Target, the large ribosomal subunit protein uL29 from Chloroflexota: MKVREELKQLRELAPADLRQRLEEARQELFNLRFRHATRQLENTAELKKVRRRIARILTVLREKEGTS
Starting nanobody, the first parent sequence, numbered straight along the chain: QVQLVESGGGVVQPGRSLRLSCAASGSIILINVMGWYRQAPGKQRELVASIGIYISGTNYADSVKGRFTISRDNSKNTMYLQMNSLKPEDTAVYYCYAETRRVLDDGRRVKYDYWGQGTQVTVSS

The two are predicted to dock like this:
Amino acid sequence: MKVREELKQLRELAPADLRQRLEEARQELFNLRFRHATRQLENTAELKKVRRRIARILTVLREKEGTS
Amino acid sequence: QVQLVESGGGVVQPGRSLRLSCAASGSIILINVMGWYRQAPGKQRELVASIGIYISGTNYADSVKGRFTISRDNSKNTMYLQMNSLKPEDTAVYYCYAETRRVLDDGRRVKYDYWGQGTQVTVSS
């Protein structure tokens, strides 16, 4: 999915939903970092994807909280 | 709204391999879990494999452990099922499955399930 479309879909979510998705993404990033450090992670591209998702969620949360 | 499209089914001899694909489109950021179910004639639909999108984790039915591998390509929004060492008992229609989740303003969780049309896998000697 393209970045523009992902941001559009995220903007339709309630802040409570975005915060829960942020927490889950942070947990996933921690798990991936642990698996990478212990050489259990086969594909490091997932680290990059999860980091980008976190950044996009934070961007949308800032937009919603900054305009209210 | 999520649309799921399977591909990769077919007829193969026992011991051979197939790879199923499931392309997801629509409101795909809502997808929490994806997976594969199968239904053989006269049997109930059963979970084959599932993969978490945000909380990592895979699950496999005991009958396919060690032979099947579920994976996804995040750049293509596509899930795969690699089926190795196929047996006649793997013959079934394989359905792509997605579970979506949304948290409402009042904190309640709402879930919806989406299914593909199915792809036939036949393993025959």
Everything that follows, structures and outcomes alike, is computed from a model's own scoring of the interface; nothing has been measured.

Problem: The first mutant carries two mutations, Y54W in CDR2 and V103S in CDR3. In the parent sequence, Tyr54 packs against the target's Arg53, while Val103 packs on the target's Asp17 and hydrogen-bonds to it through its backbone. What do a larger aromatic and a small polar residue do here?

Solution: The modelled interface improves, and this double mutant becomes the parent sequence. Trp54 now lies against the target's Arg21, Glu24, Arg53 and Ile57. Ser103 keeps the backbone bond to Asp17 and adds one from its side chain. Elsewhere, the backbones of Ile28, Leu30 and Asn74 gain hydrogen bonds to Gln9, Arg21 and Met1, while Ile29 loses its packing on Met1 and Arg101 its backbone bond to Arg21. Tryptophan's larger surface probably helps, but the pair arrives together, so neither mutation can claim the gain.

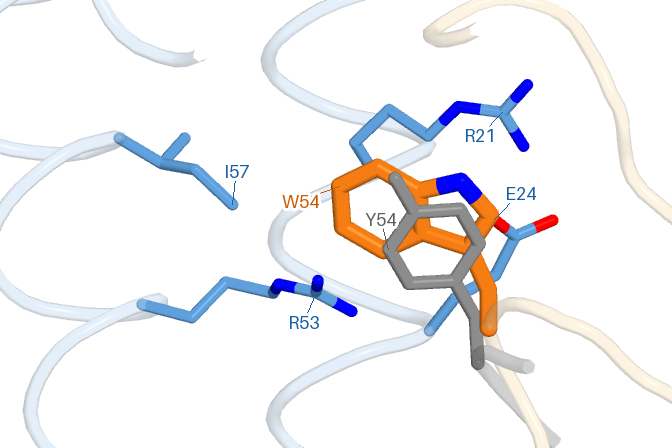
Y54W beside the target's Arg21, Glu24, Arg53 and Ile57, with the old side chain in gray, the new one in orange and the target's residues in blue. These views use one predicted model apiece and draw its polar contacts as dashes; the text goes by what most predictions agree on, which may be fewer bonds.

Problem: Now take position 54 by itself. W54Y restores the original tyrosine but leaves Ser103 in place. Trp54 touches the target's Arg21, Glu24, Arg53 and Ile57. How much of the interface rests on it?

Solution: A great deal, it seems: the modelled interface deteriorates sharply, and the parent sequence stays. The model no longer places the binder with confidence, so there are no new contacts to read. Tyrosine is still aromatic, but it is smaller, and it likely covers less of this mixed charged and greasy patch.

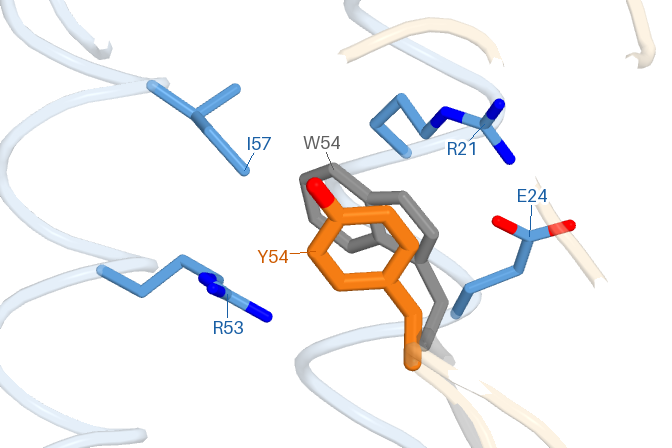
W54Y laid onto the parent's pose, near the target's Arg21, Glu24, Arg53 and Ile57.

Problem: Next come L30D in CDR1 and S56I in CDR2. Leu30 packs on the target's Leu13, and its backbone hydrogen-bonds to Arg21. Ser56 hydrogen-bonds to Glu28 with both its backbone and its side chain. Can one position take a charge while the other gives up its polarity?

Solution: Not in this combination. The modelled interface deteriorates by a wide margin, no dependable placement survives, and the parent sequence is kept. Aspartate sets a charge where leucine met leucine, and isoleucine has no side-chain hydrogen bond to offer Glu28; either could be the cause, and the mutant doesn't separate them.

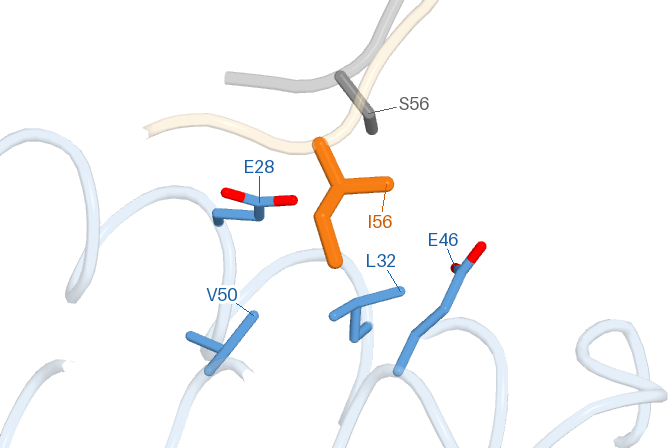
S56I, with the target's Glu28, Leu32, Glu46 and Val50.

Problem: Stay in CDR1 and make I28S and N32D together. Ile28 packs on the target's Met1 and hydrogen-bonds to Gln9 through its backbone; Asn32 hydrogen-bonds to Arg21. Would you expect an aspartate facing an arginine to pay off?

Solution: On charge alone it might, yet the modelled interface deteriorates severely, and the parent sequence remains. With the binder's position now uncertain, no replacement contacts can be named. Serine probably gives up the greasy contact with Met1, but how the blame divides between the two mutations stays open.

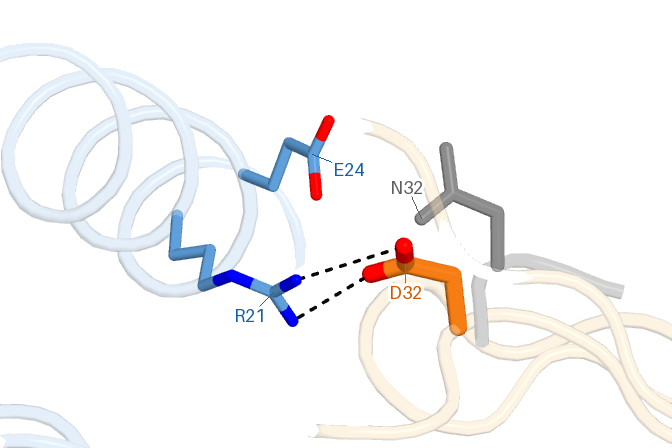
N32D, with the target's Arg21 and Glu24.

Problem: Consider S56D in CDR2, alone this time. Ser56 makes its two kinds of hydrogen bond, backbone and side chain, to the target's Glu28. Aspartate is also small and polar. Is that enough?

Solution: It isn't. The modelled interface deteriorates greatly, the prediction settles on no clear arrangement, and the parent sequence stands. Aspartate is negative and so is Glu28, so repulsion between like charges is the likely reason.

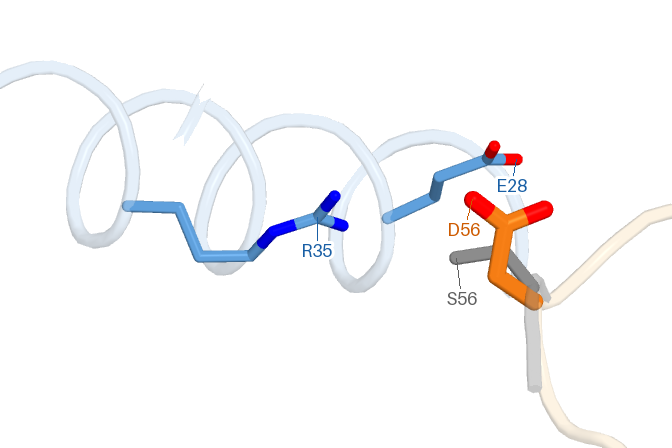
S56D, with the target's Glu28 and Arg35.

Problem: The next mutant changes neighbours in CDR2, W54E and I55H. Trp54 spans the target's Arg21, Glu24, Arg53 and Ile57, and Ile55 packs on Glu24. Two arginines lie near position 54, so could a glutamate do tryptophan's work?

Solution: The modelled interface deteriorates drastically, and the parent sequence carries on. No trustworthy pose remains to show whether Glu54 ever meets an arginine. Glutamate lacks the broad aromatic surface and would also face the like-charged Glu24, which may outweigh any attraction; what His55 contributes is unknown.

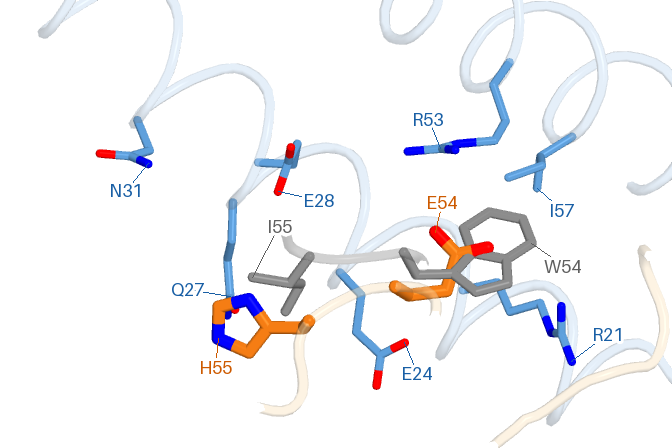
W54E and I55H, with the target's Arg21, Glu24, Gln27, Glu28, Asn31, Arg53 and Ile57.

Problem: Here is a gentle-looking mutation, I29L in CDR1. Ile29 packs on the target's Gln9, Leu10 and Leu13, and its backbone hydrogen-bonds to Gln9 and Arg21. Leucine has the same number of atoms and is just as greasy. Does the interface notice?

Solution: It does, and strongly: the modelled interface deteriorates far below the parent sequence, which is retained. The binder can't be placed reliably, so the contacts offer no explanation. The two side chains differ only in where they branch, which hints that shape matters here.

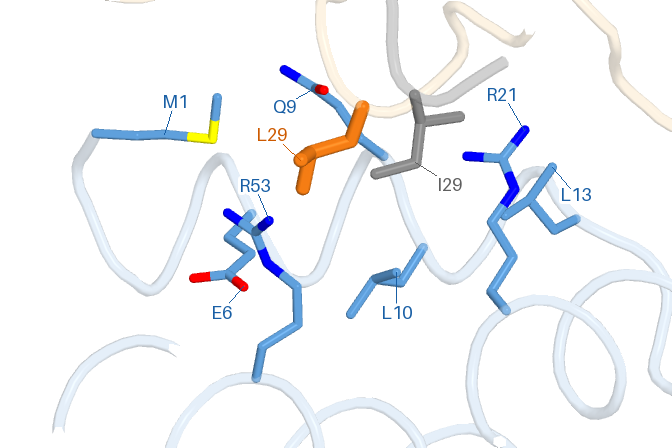
I29L, with the target's Met1, Glu6, Gln9, Leu10, Leu13, Arg21 and Arg53.

Problem: Try the same position the other way, with I29T. The contacts at stake are the same: packing on the target's Gln9, Leu10 and Leu13, plus backbone hydrogen bonds to Gln9 and Arg21. Threonine branches where isoleucine does, but it is smaller and carries a hydroxyl. Is the shape sufficient?

Solution: Apparently not, for the modelled interface deteriorates heavily once more and the parent sequence is unchanged. Again the model commits to no binding arrangement. Threonine likely offers too little greasy surface to the two target leucines.

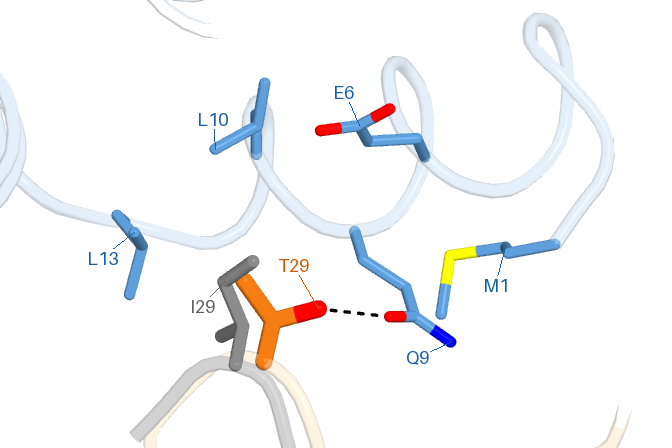
I29T, with the target's Met1, Glu6, Gln9, Leu10 and Leu13.

Problem: Pair W54H in CDR2 with R109N in CDR3. Trp54 packs on the target's Arg21, Glu24, Arg53 and Ile57. Arg109 forms a salt bridge with Asp17 and packs on Gln20. What happens when a smaller ring and a neutral side chain take over?

Solution: The modelled interface deteriorates profoundly, so the parent sequence holds its place. There is no firm pose from which to read new contacts. Asparagine has no charge with which to keep the salt bridge, and histidine is smaller than tryptophan; both losses are plausible causes, and they can't be told apart here.

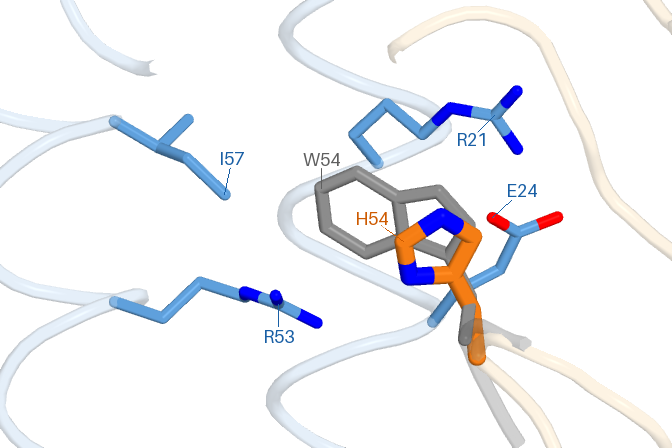
W54H laid onto the parent's pose, near the target's Arg21, Glu24, Arg53 and Ile57.

Problem: Back in CDR2, I55H and S56D are made side by side. Ile55 packs on the target's Glu24, and Ser56 hydrogen-bonds to Glu28 through backbone and side chain. Might a histidine next door make the aspartate tolerable?

Solution: No rescue appears. The modelled interface deteriorates massively, the pose is again unresolved, and the parent sequence stays. S56D alone already does this much harm, probably by setting a negative charge near Glu28, so the mutant says little about His55 itself.

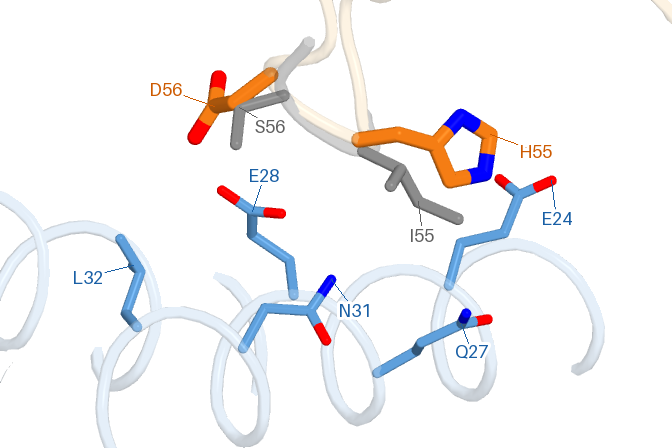
I55H and S56D laid onto the parent's pose, near the target's Glu24, Gln27, Glu28, Asn31 and Leu32.

Problem: Now S56L in CDR2 joins R101V in CDR3. Ser56 holds its hydrogen bonds to the target's Glu28, while Arg101 makes only a faint contact with Arg21. Can two greasy residues replace a polar one and a charged one?

Solution: The modelled interface deteriorates, though less steeply than in the mutants that lose their pose, and the parent sequence is kept. The binder shifts on the target. Leu56 only grazes Glu24, and Val101 has slight contacts with Leu13, Asp17 and Arg21. Ile29 gains Met1 and Glu6 but loses Leu13, Leu30 gains Gln9, and Trp54 lets go of Arg53 and Ile57. Leucine can't replace serine's side-chain hydrogen bond to Glu28, which may be part of the cost.

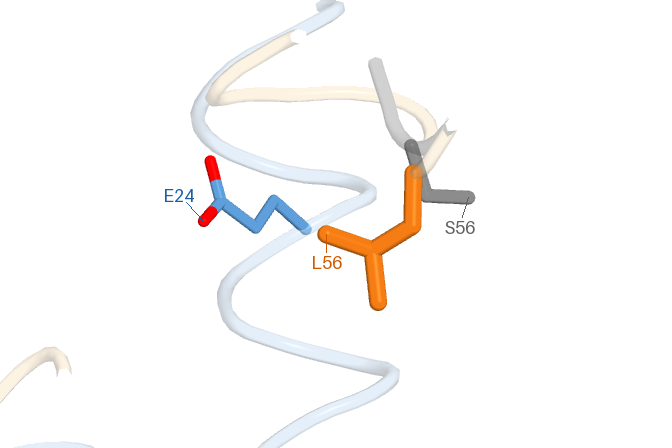
S56L, with the old binder laid onto the new pose, near the target's Glu24.

Problem: Combine I31Y in CDR1 with R109T in CDR3. Ile31 has only a marginal contact with the target's Arg21, whereas Arg109 has its salt bridge with Asp17 and its packing on Gln20. Which way does the balance tip?

Solution: The modelled interface deteriorates very strongly, and the parent sequence is not replaced. The prediction gives no usable pose. Threonine is neutral and can't maintain the salt bridge with Asp17, a likely part of the loss, although the effect of Tyr31 is never seen separately.

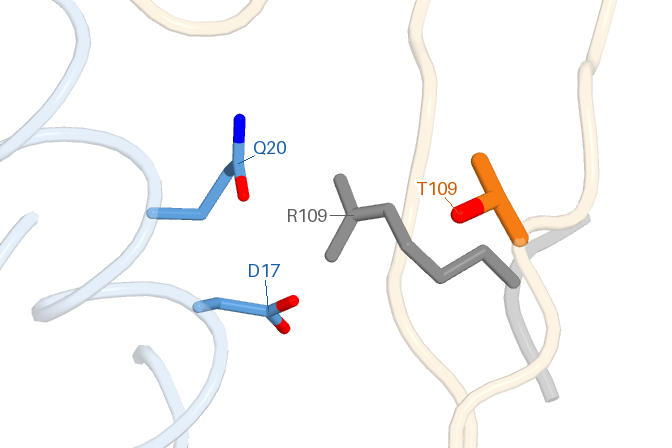
R109T laid onto the parent's pose, near the target's Asp17 and Gln20.

Problem: Look at the start of CDR1 and make G26E. Gly26 has no side chain to offer; its backbone hydrogen-bonds to the target's Gln9. Is there room for a long, charged side chain?

Solution: The prediction says no. The modelled interface deteriorates enormously, confidence in the placement disappears, and the parent sequence stays. Glutamate adds both bulk and negative charge where there was neither, and either may disturb the close approach to Gln9.

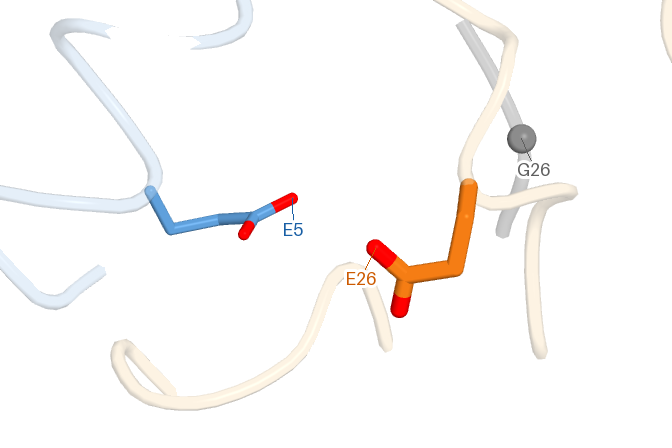
G26E, with the target's Glu5.

Problem: Two mutations come next, S27H in CDR1 and R101Y in CDR3. Ser27 only just reaches the target's Gln9, and Arg101 has its faint contact with Arg21, a residue of like charge. What might two larger, ring-bearing side chains find?

Solution: The modelled interface improves, and this mutant becomes the parent sequence. His27 packs on Gln9 and hydrogen-bonds to Glu12. Tyr101 hydrogen-bonds to Glu24 with its side chain and to Arg21 through its backbone. In exchange, Ile29 loses its backbone bond to Arg21, and Arg109 its packing on Gln20. Relieving the arginine pair probably helps, but the credit is shared.

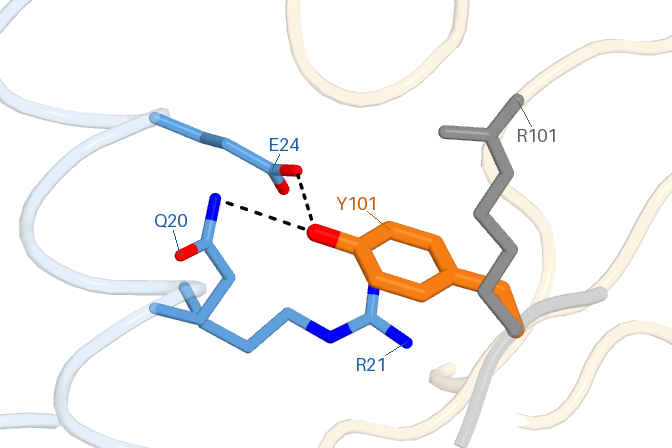
R101Y, with the target's Gln20, Arg21 and Glu24.

Problem: With the new parent sequence in hand, H27L tests position 27 alone. His27 packs on the target's Gln9 and hydrogen-bonds to Glu12. Is that hydrogen bond worth more than a greasy side chain?

Solution: The modelled interface improves again, and H27L is carried forward as the parent sequence. Leu27 gives up the hydrogen bond but packs on both Gln9 and Glu12. Perhaps leucine suits the carbon-rich parts of these two side chains; the contacts alone don't prove that the trade should be favorable.

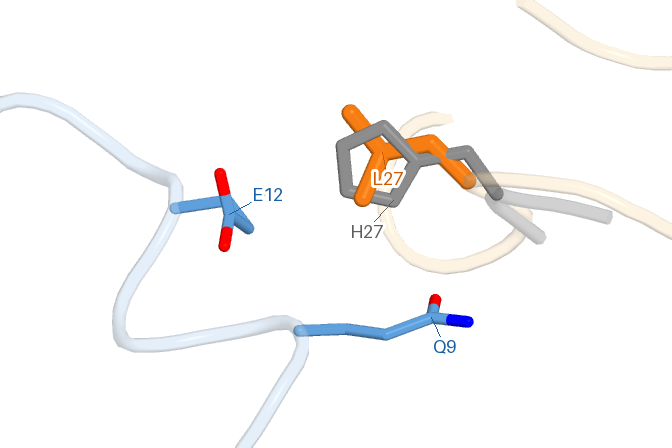
H27L, with the target's Gln9 and Glu12.

Problem: In CDR3, S103G removes a side chain altogether. Ser103 packs on the target's Asp17, and its backbone hydrogen-bonds to the same residue, including to that residue's own backbone. How much does the side chain matter?

Solution: Very little, by this prediction: the modelled interface holds level, and the parent sequence stays. Gly103 keeps a backbone hydrogen bond to Asp17. The backbones of Leu104, Gly107 and Arg108 gain bonds to Gln20, while Asn32 loses its bond to Glu24. Since position 103 works largely through its backbone, glycine can plausibly stand in.

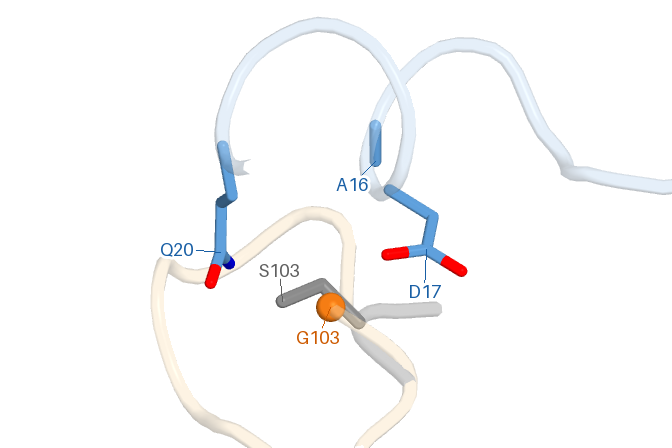
S103G, with the target's Ala16, Asp17 and Gln20.

Problem: L30D in CDR1 returns, now beside I55T in CDR2. Leu30 hydrogen-bonds to the target's Arg21 through its backbone, and Ile55 packs on Glu24, Gln27 and Glu28. Does the improved parent sequence tolerate these polar replacements?

Solution: It doesn't. The modelled interface deteriorates dramatically, no convincing pose is left, and the parent sequence stands. Threonine is smaller and more polar than isoleucine, so it likely packs less well, but the share due to Asp30 can't be separated.

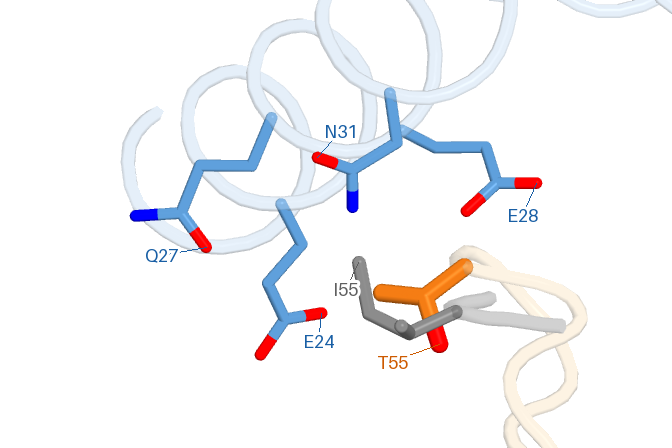
I55T, with the target's Glu24, Gln27, Glu28 and Asn31.

The best design overall is therefore the H27L mutant. It differs from the starting nanobody by S27L, Y54W, R101Y and V103S, and its modelled interface is far better than the one we began with.
Final design: QVQLVESGGGVVQPGRSLRLSCAASGLIILINVMGWYRQAPGKQRELVASIGIWISGTNYADSVKGRFTISRDNSKNTMYLQMNSLKPEDTAVYYCYAETYRSLDDGRRVKYDYWGQGTQVTVSS

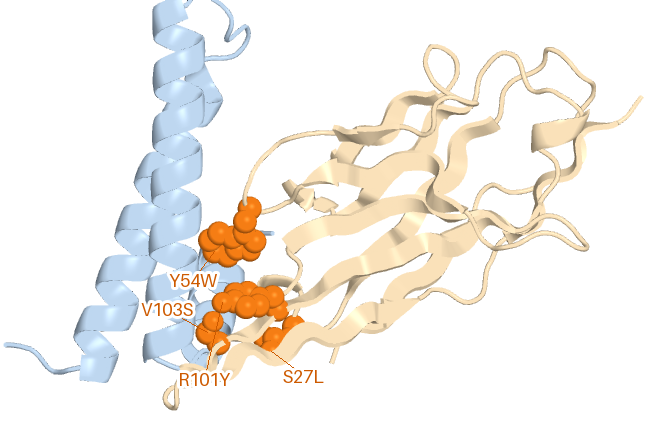
The whole final complex, with the target in pale blue, the binder in pale orange and the side chains that differ from the start as orange spheres.

So what does this target want from a binder? The predictions favor a large aromatic at 54, where tryptophan spans Arg21, Glu24, Arg53 and Ile57; tyrosine alone falls far short in the improved design, and glutamate and histidine fail in company. They favor isoleucine at 29, against Gln9, Leu10 and Leu13, since leucine and threonine each fail alone. At 27, leucine beats histidine beside Gln9 and Glu12.

Position 56 wants a small, neutral, polar residue for Glu28: aspartate fails alone, and isoleucine and leucine do poorly alongside other mutations. Position 26 is best left as glycine, at least rather than glutamate. Position 103 accepts serine or glycine, because its backbone meets Asp17. Tyrosine at 101 looks promising near Arg21 and Glu24, though it arrives with a partner.

Keeping Ile28, Leu30, Asn32, Ile55 and Arg109 is the cautious choice, as every mutant that changes them does much worse, but always with a second mutation. Asn74 and Asn77, which meet Met1, and Asp105, which bonds to the backbone of Ala16, are never tested. Above all, the predictions advise against adding negative charge near the target's glutamates, and against trimming the greasy and aromatic side chains that cover its helices.